Engineer: How does a nanobody grip a site that mixes exposed hydrophobic side chains, polar loops and positive charges? The target is a ThiS family protein from Halarsenatibacter silvermanii.

Target sequence: MKVRVRLFGHLKNYRPEESRETEIDLPAGSQLGDLVDELEIPREELQFSLLLVNGNQADLDKTLQKEDLVSFATVAEGG

Starting nanobody: QVQLVESGGGLVQAGGSLRLSCAASGYLGDILFLGWFRQAPGKEREGVAAMNNPGNGALYADSVKGRFTISRDKGKNTVYLQMDSLKPEDTATYYCAAGREGFEESDVDQWGQGTQVTVSS

Backbone model:
């Protein structure tokens, strides 16, 4: 199944391509934590992030569905 | 298009409290975040707090954690920023902001007019 992924702030370093949104293929029944692992994001990097599935806050055990929009959001301070 | 109107700014002594309000109007269906930025004189505009559109998740800048609380009124398109234990360093123009994709300054699709918060010693 394909899900849509957006990475912000310091998590931009884990984008698989130079795009604000990337499609990621996962096995059916995959959870948000499986997506985190696929993107190679260390769990400690999520400590100050808000994880959204279709705009709703979700935990790593959230089961993903085909075409879900997953956002890894931060509050970025100006540089 | 979304319109944002801030209120609640003012002058307060250090240690005091203020509550900012942001009334959002127009089409909100594709807004992902509502929240607050601030800009002090001579500094870049920085993120302060953000809340997802459903209101079940919040983010805070480290400098305001434990002192500021973002909240949303159920049934109204109004976001609040409760600011407690205010410090002179919190003096800034505070802007309400809406983003459809994220809550970085470059992701903000709509800005409010700004409201001044001044914290005196």
């Amino acid at each position: 199944m394909k899900v849509r992924v957006r990475l912000f702030g310091h998590l931009k370093n884990y984008r698989p391509e130079e795009s604000r949104e990337t499609e990621i293929d996962l096995p059916a029944g995959s959870q948000l934590g499986d997506l985190v692992d696929e993107l190679e994001i260390p769990r400690e990097e999520l400590q100050f992030s808000l994880l959204l599935v279709n705009g709703n806050q979700a935990d790593l055990d959230k089961t993903l569905q085909k075409e879900d929009l997953v956002s890894f959001a931060t509050v970025a301070e100006g540089g | 298009q979304v319109q944002l109107v801030e209120s609640g700014g003012g002058l307060v002594q250090a240690g005091g409290s203020l509550r900012l309000s942001c009334a959002a109007s127009g089409y909100l269906g594709d807004i992902l975040f509502l929240g607050w930025f601030r800009q002090a004189p001579g500094k870049e505009r920085e993120g302060v707090a953000a809340m997802n559109n459903p209101g079940n998740g919040a983010l805070y800048a480290d400098s305001v954690k434990g002192r500021f609380t973002i909240s949303r009124d159920k049934g109204k398109n109004t976001v609040y920023l409760q600011m407690d234990s205010l410090k002179p360093e919190d003096t800034a123009t505070y802007y309400c902001a809406a983003g459809r994709e994220g809550f970085e300054e470059s992701d903000v699709d709509q800005w409010g007019q700004g409201t001044q918060v001044t914290v005196s010693s």

Analyst: All structures and outcomes here are computed, with nothing measured in a lab. Numbering is sequential along each chain, not an antibody scheme. Initially, the binder's CDR1 and CDR2 loops cover the target's strands around Leu50, Leu52 and Ala73, while CDR3 faces its Arg6, Lys12 and Arg20. Each trial is compared with the parent sequence, the best design so far.

Engineer: What does Ala50Val do in CDR2?

Analyst: Predicted affinity is higher, and the edit is kept. Either side chain only grazes target Val75, but binder Leu59 trades target Ala73 for Phe48, so the benefit may be indirect.

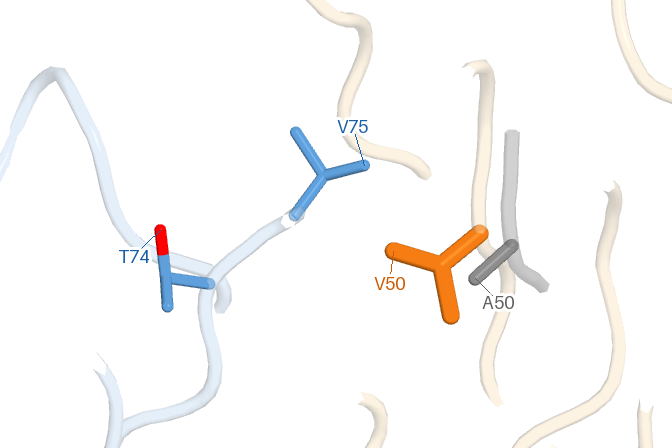
Ala50Val near target Thr74 and Val75, with the old side chain gray, the new one orange and target residues blue. Each close-up shows one of several predicted models, with close polar atoms joined by dashes; the text follows the consensus of the predictions, so the two can differ.

Engineer: And Pro54Arg, in the same loop?

Analyst: It brings a large predicted loss. Proline rests against target Gly55, whereas the arginine variant has no reliable placement. A long, charged side chain may suit this turn poorly.

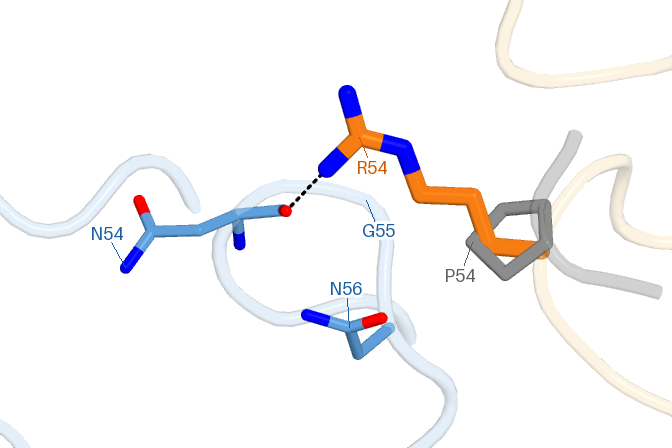
Pro54Arg beside target Asn54, Gly55 and Asn56.

Engineer: What about Met51Pro in CDR2 with Asp107Arg in CDR3?

Analyst: The calculation strongly disfavors the pair and settles on no binding arrangement. Binder Met51 hardly reaches target Leu50, but Asp107 contacts target Phe8 and forms a salt bridge with Arg20. Charge reversal could repel that arginine, or proline could distort the backbone.

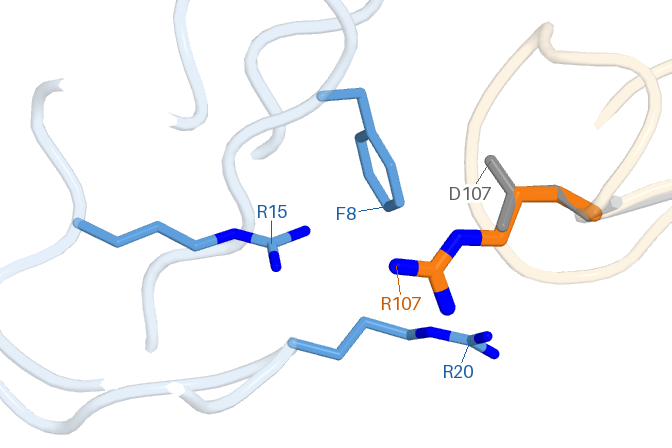
Asp107Arg, laid onto the parent's pose, near target Phe8, Arg15 and Arg20.

Engineer: How does Leu59Ala fare in CDR2?

Analyst: It is expected to hurt. Leucine lies against target Phe48, Ser49, Thr74 and Val75, while alanine merely brushes the surface. Binder Glu101 also loses its salt bridge to target Arg6, and binder Asp107 leaves target Phe8, suggesting a wider shift.

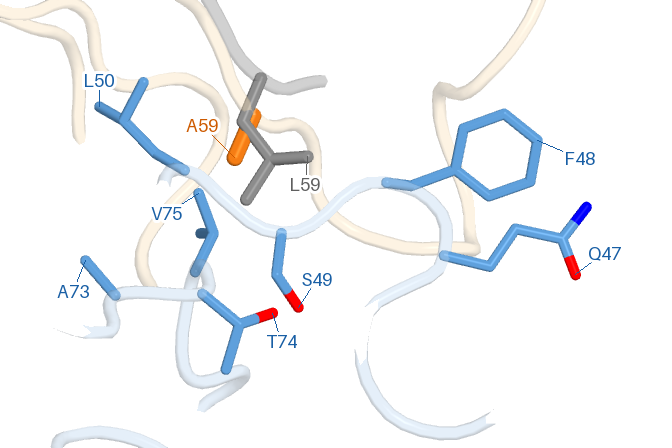
Leu59Ala among target Phe48, Ser49, Thr74 and Val75.

Engineer: What happens with Gly102Arg in CDR3?

Analyst: Predicted affinity is much lower. Glycine just reaches target Phe8, and with arginine the complex becomes uncertain. Bulk may be the trouble, or positive charge near the target's Lys12 and Arg20.

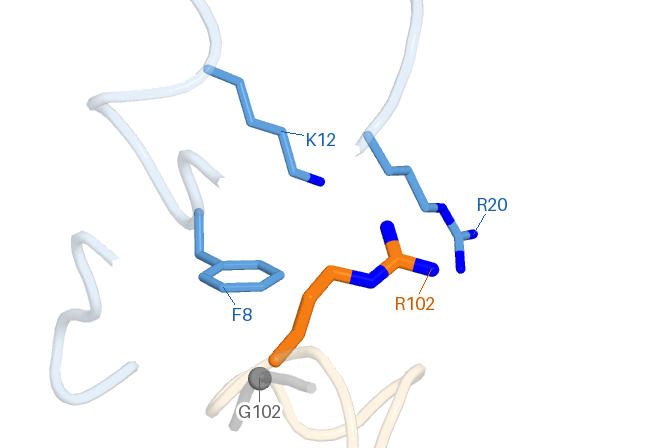
Gly102Arg with target Phe8, Lys12 and Arg20.

Engineer: And Gly57Gln in CDR2?

Analyst: That comes out far behind in the prediction, without a trustworthy pose. Glycine skims the target's Leu50 and Gln57. There may be little room for a side chain, or the loop may need glycine's backbone freedom.

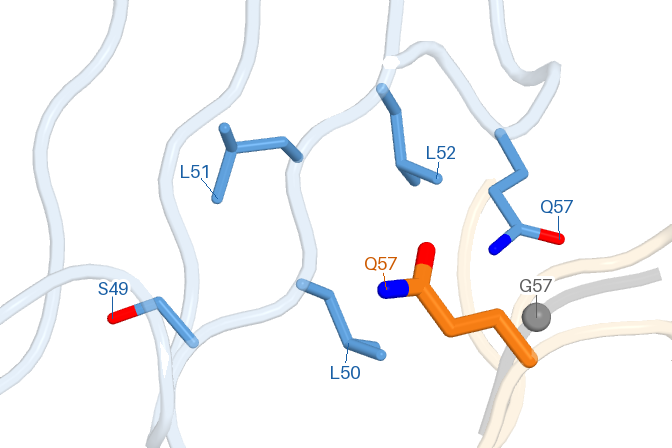
Gly57Gln near target Leu50, Leu52 and Gln57.

Engineer: Suppose Asn56Asp and Leu59Ala in CDR2 come with Glu104Asp in CDR3?

Analyst: Together they give a predicted gain, and all three enter the parent sequence. Binder Asp56 keeps the hydrogen bond to the target's Gln57 backbone, adds one to target Asn56 and nestles against both. Ala59 sits on target Ser49 and Leu50. Asp104 retains the hydrogen bond to the target's Gly9 backbone and the salt bridge to Lys12, adding contact with Phe8. Since Leu59Ala alone is disfavored, its companions may compensate or change its fit, but no single edit earns the credit here.

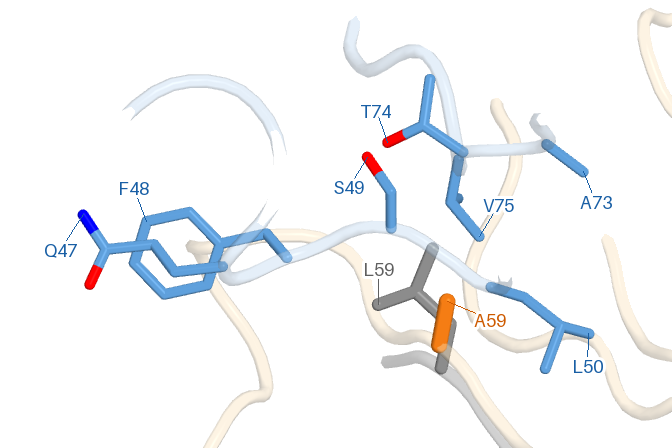
Leu59Ala beside target Phe48, Ser49, Leu50 and Val75.

Engineer: What of Asn52Phe in CDR2 plus Asp107Asn?

Analyst: They are expected to hurt badly, and the binder cannot be placed with confidence. Asn52 contacts target Leu52 and hydrogen-bonds to the Gly55 backbone, a bond that a phenyl ring cannot make. Neutralizing binder Asp107 forfeits its salt bridge to target Arg20. Either could be responsible.

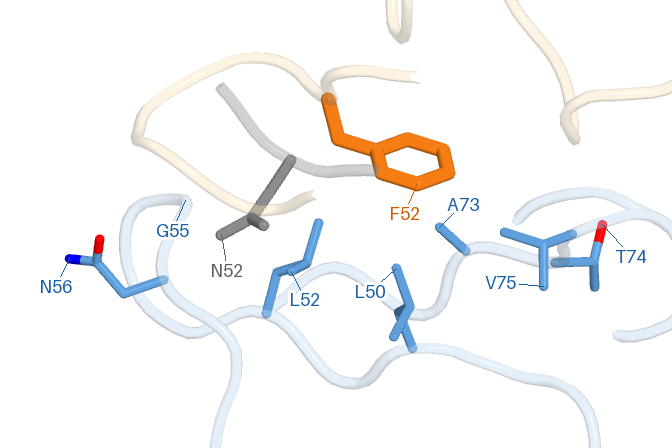
Asn52Phe near target Leu50, Leu52 and Gly55.

Engineer: How about Ala59Tyr?

Analyst: Predicted affinity is lower. Tyrosine reaches target Phe48, Thr74 and Val75 but gives up Ser49 and Leu50, and binder Lys65 loses target Phe48. Binder Pro54 and Glu101 gain contacts, apparently without offsetting a poorer fit.

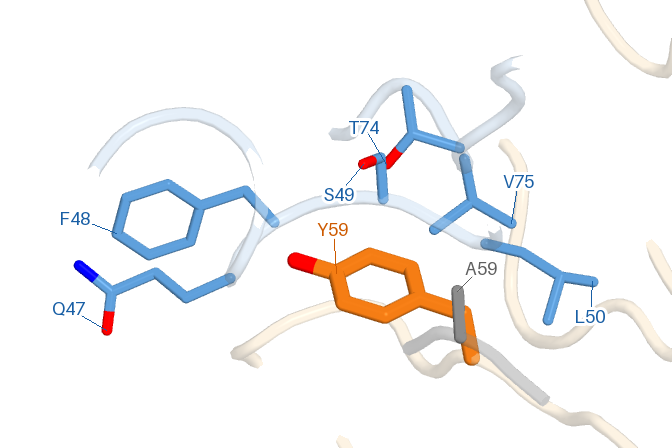
Ala59Tyr among target Phe48, Ser49, Leu50 and Thr74.

Engineer: And Pro54Ala with Gly102Ser?

Analyst: This pair comes out ahead in the prediction and is carried forward. Alanine, like proline in this parent, only grazes target Gly55 and Asn56. Serine makes fuller contact with target Phe8 than glycine does. Binder Asp62 also moves away from the like-charged target Glu77, though binder Leu32 and Glu101 each lose some packing. A snugger CDR3 or less repulsion might explain it, but the edits are not separated.

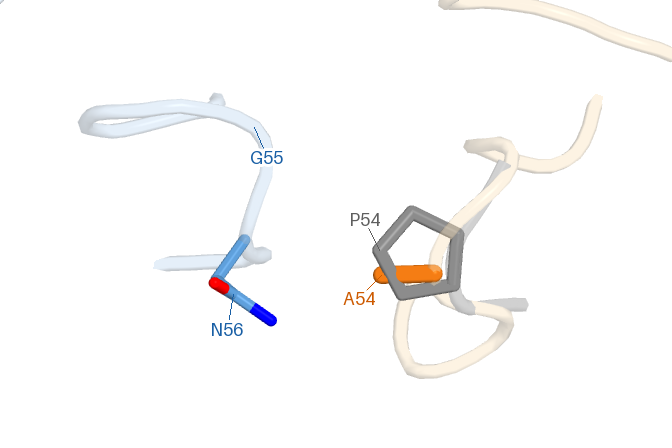
Pro54Ala beside target Gly55 and Asn56.

Engineer: What follows from Asp56Tyr with Ser102Val?

Analyst: A large predicted loss, with no dependable complex. Tyrosine replaces the carboxylate at the position bonded to target Asn56 and Gln57, while valine puts a branched group where serine meets target Phe8. This trial cannot divide the blame.

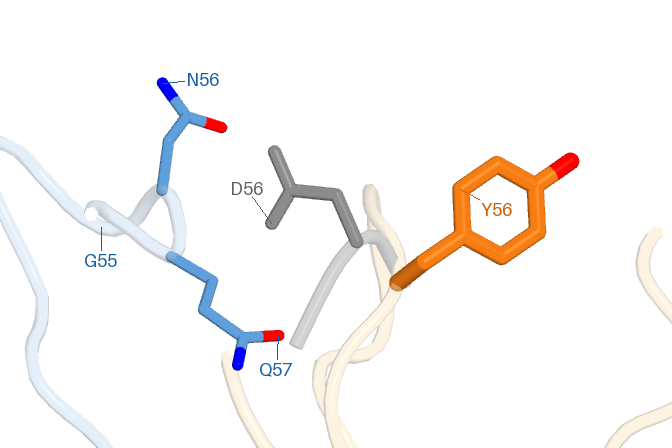
Asp56Tyr near target Gly55, Asn56 and Gln57.

Engineer: What does Gly57Trp do?

Analyst: It is strongly disfavored by the calculation. Glycine's light touch on target Leu50 and Gln57 gives way to an uncertain pose. With both glutamine and tryptophan faring poorly, space or backbone shape probably matters more than polarity.

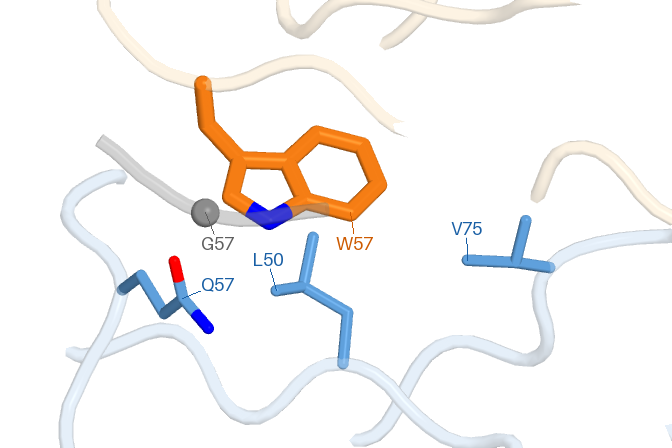
Gly57Trp with target Leu50, Gln57 and Val75.

Engineer: And Asp104Leu in CDR3?

Analyst: Predicted affinity is far lower. Leucine still touches target Phe8 and Gly9, but the Gly9 hydrogen bond and Lys12 salt bridge vanish. The binder's framework also loses contacts with target Ala76 and Glu77. Packing alone seems a poor substitute for the carboxylate.

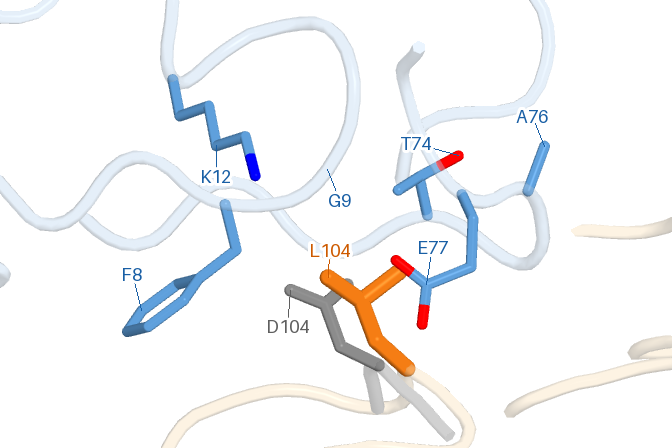
Asp104Leu beside target Phe8, Gly9 and Lys12.

Engineer: How do Leu32Pro in CDR1 and Asp107Ser fare together?

Analyst: They fall far behind in the prediction. Leucine's contact with target Leu52 and aspartate's salt bridge to target Arg20 both disappear, and neither replacement finds a steady partner. Binder Ala59 also leaves target Ser49 and Leu50. Either edit could drive the loss.

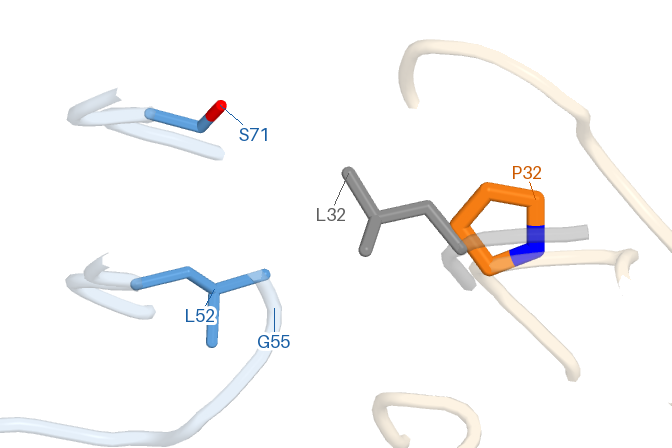
Leu32Pro near target Leu52, Gly55 and Ser71.

Engineer: What about Asp104Glu, restoring the starting residue?

Analyst: It is expected to hurt, although glutamate keeps the same contacts with target Phe8, Gly9 and Lys12. Elsewhere, binder Glu46 loses target Glu77, and binder Ala59 loses target Leu50. The extra methylene may nudge the binder out of position, which suggests that Glu104Asp contributes to the earlier three-edit gain.

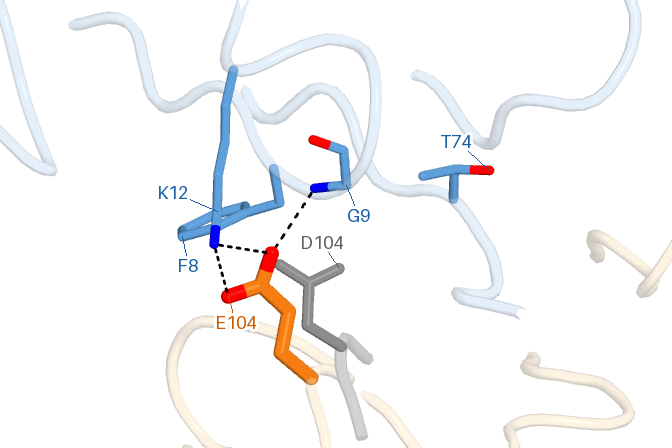
Asp104Glu with target Phe8, Gly9, Lys12 and Thr74.

Engineer: And Asn52Trp with Ala58Ile, both in CDR2?

Analyst: The predicted loss is large, and no clear binding mode emerges. Tryptophan replaces the small amide bonded to the target's Gly55 backbone, and isoleucine adds bulk where alanine scarcely meets target Leu50. Crowding is plausible at either position.

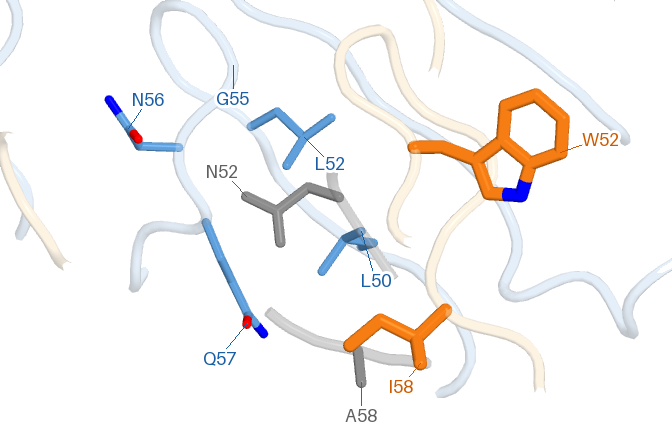
Asn52Trp and Ala58Ile near target Leu50, Leu52 and Gly55.

Engineer: What does Asp56Tyr do alone?

Analyst: It comes out far behind in the prediction, again without a reliable pose, so Ser102Val is not needed for such a loss. The ring probably cannot reproduce aspartate's close hydrogen bonding to target Asn56 and Gln57.

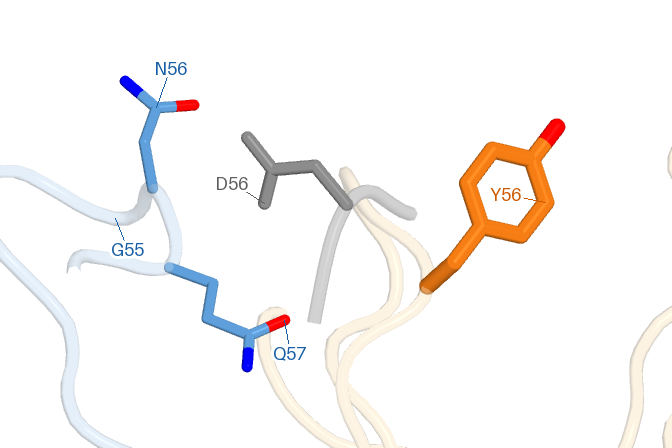
Asp56Tyr beside target Gly55, Asn56 and Gln57.

Engineer: How about Phe33Leu in CDR1?

Analyst: The calculation favors it, and it joins the parent sequence. Phenylalanine contacts target Leu50, Leu52 and Ala73, while leucine keeps only Ala73. Framework contacts with target Ala76 and Glu77 also go. The contacts do not explain this gain.

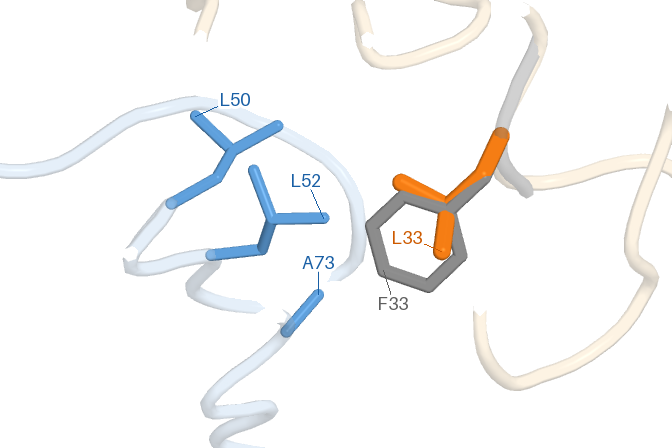
Phe33Leu among target Leu50, Leu52 and Ala73.

Engineer: And Asp56His?

Analyst: Predicted affinity is much lower, and the binder's placement is unresolved. Histidine can form hydrogen bonds, but its ring, like tyrosine's, may not fit against target Asn56 and Gln57, where the smaller asparagine and aspartate both bond.

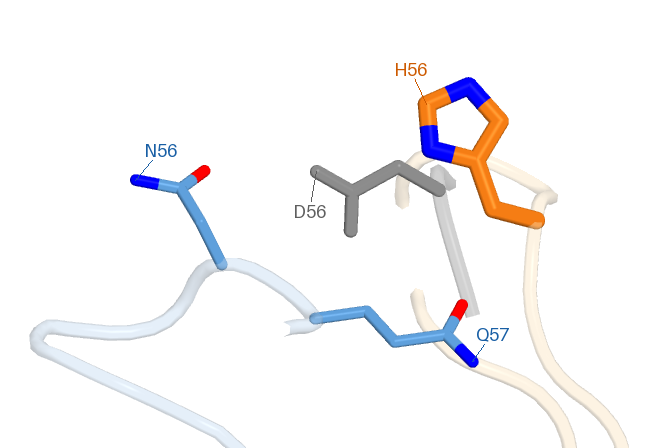
Asp56His next to target Asn56 and Gln57.

Engineer: Which design is best overall?

Analyst: The one carrying Phe33Leu, Ala50Val, Pro54Ala, Asn56Asp, Leu59Ala, Gly102Ser and Glu104Asp. It comes out far ahead of the start in the prediction, with a confidently modelled interface.

Final sequence: QVQLVESGGGLVQAGGSLRLSCAASGYLGDILLLGWFRQAPGKEREGVAVMNNAGDGAAYADSVKGRFTISRDKGKNTVYLQMDSLKPEDTATYYCAAGRESFDESDVDQWGQGTQVTVSS

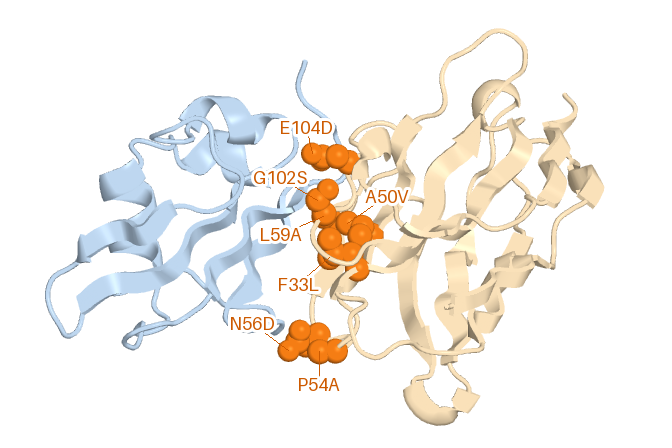
The final complex, with the target pale blue, the binder pale orange and side chains that differ from the start as orange spheres.

Engineer: So what does this target want from a binder?

Analyst: The predictions favor an acidic CDR3 against the target's basic patch. Binder Glu101 pairs with target Arg6 and Arg20, Asp107 with target Arg20, and Asp104 with target Lys12 and the Gly9 backbone. At 104, aspartate is preferred to glutamate and strongly to leucine. Nearby, the small Ser102 fits against target Phe8.

In CDR2, they favor compact hydrogen-bonding residues: Asn52 for the target's Gly55 backbone, and Asp56 for its Asn56 and Gln57. Modest hydrophobic side chains cover the strands, with Leu32 on target Leu52, Leu33 on target Ala73, and Ala59 on target Ser49 and Leu50.

They disfavor rings at binder positions 56 and 59, bulky replacements for Gly57, and arginine at 54 or 102. Replacing Leu32, Asn52 or Asp107 also looks risky, though that evidence comes only from paired edits.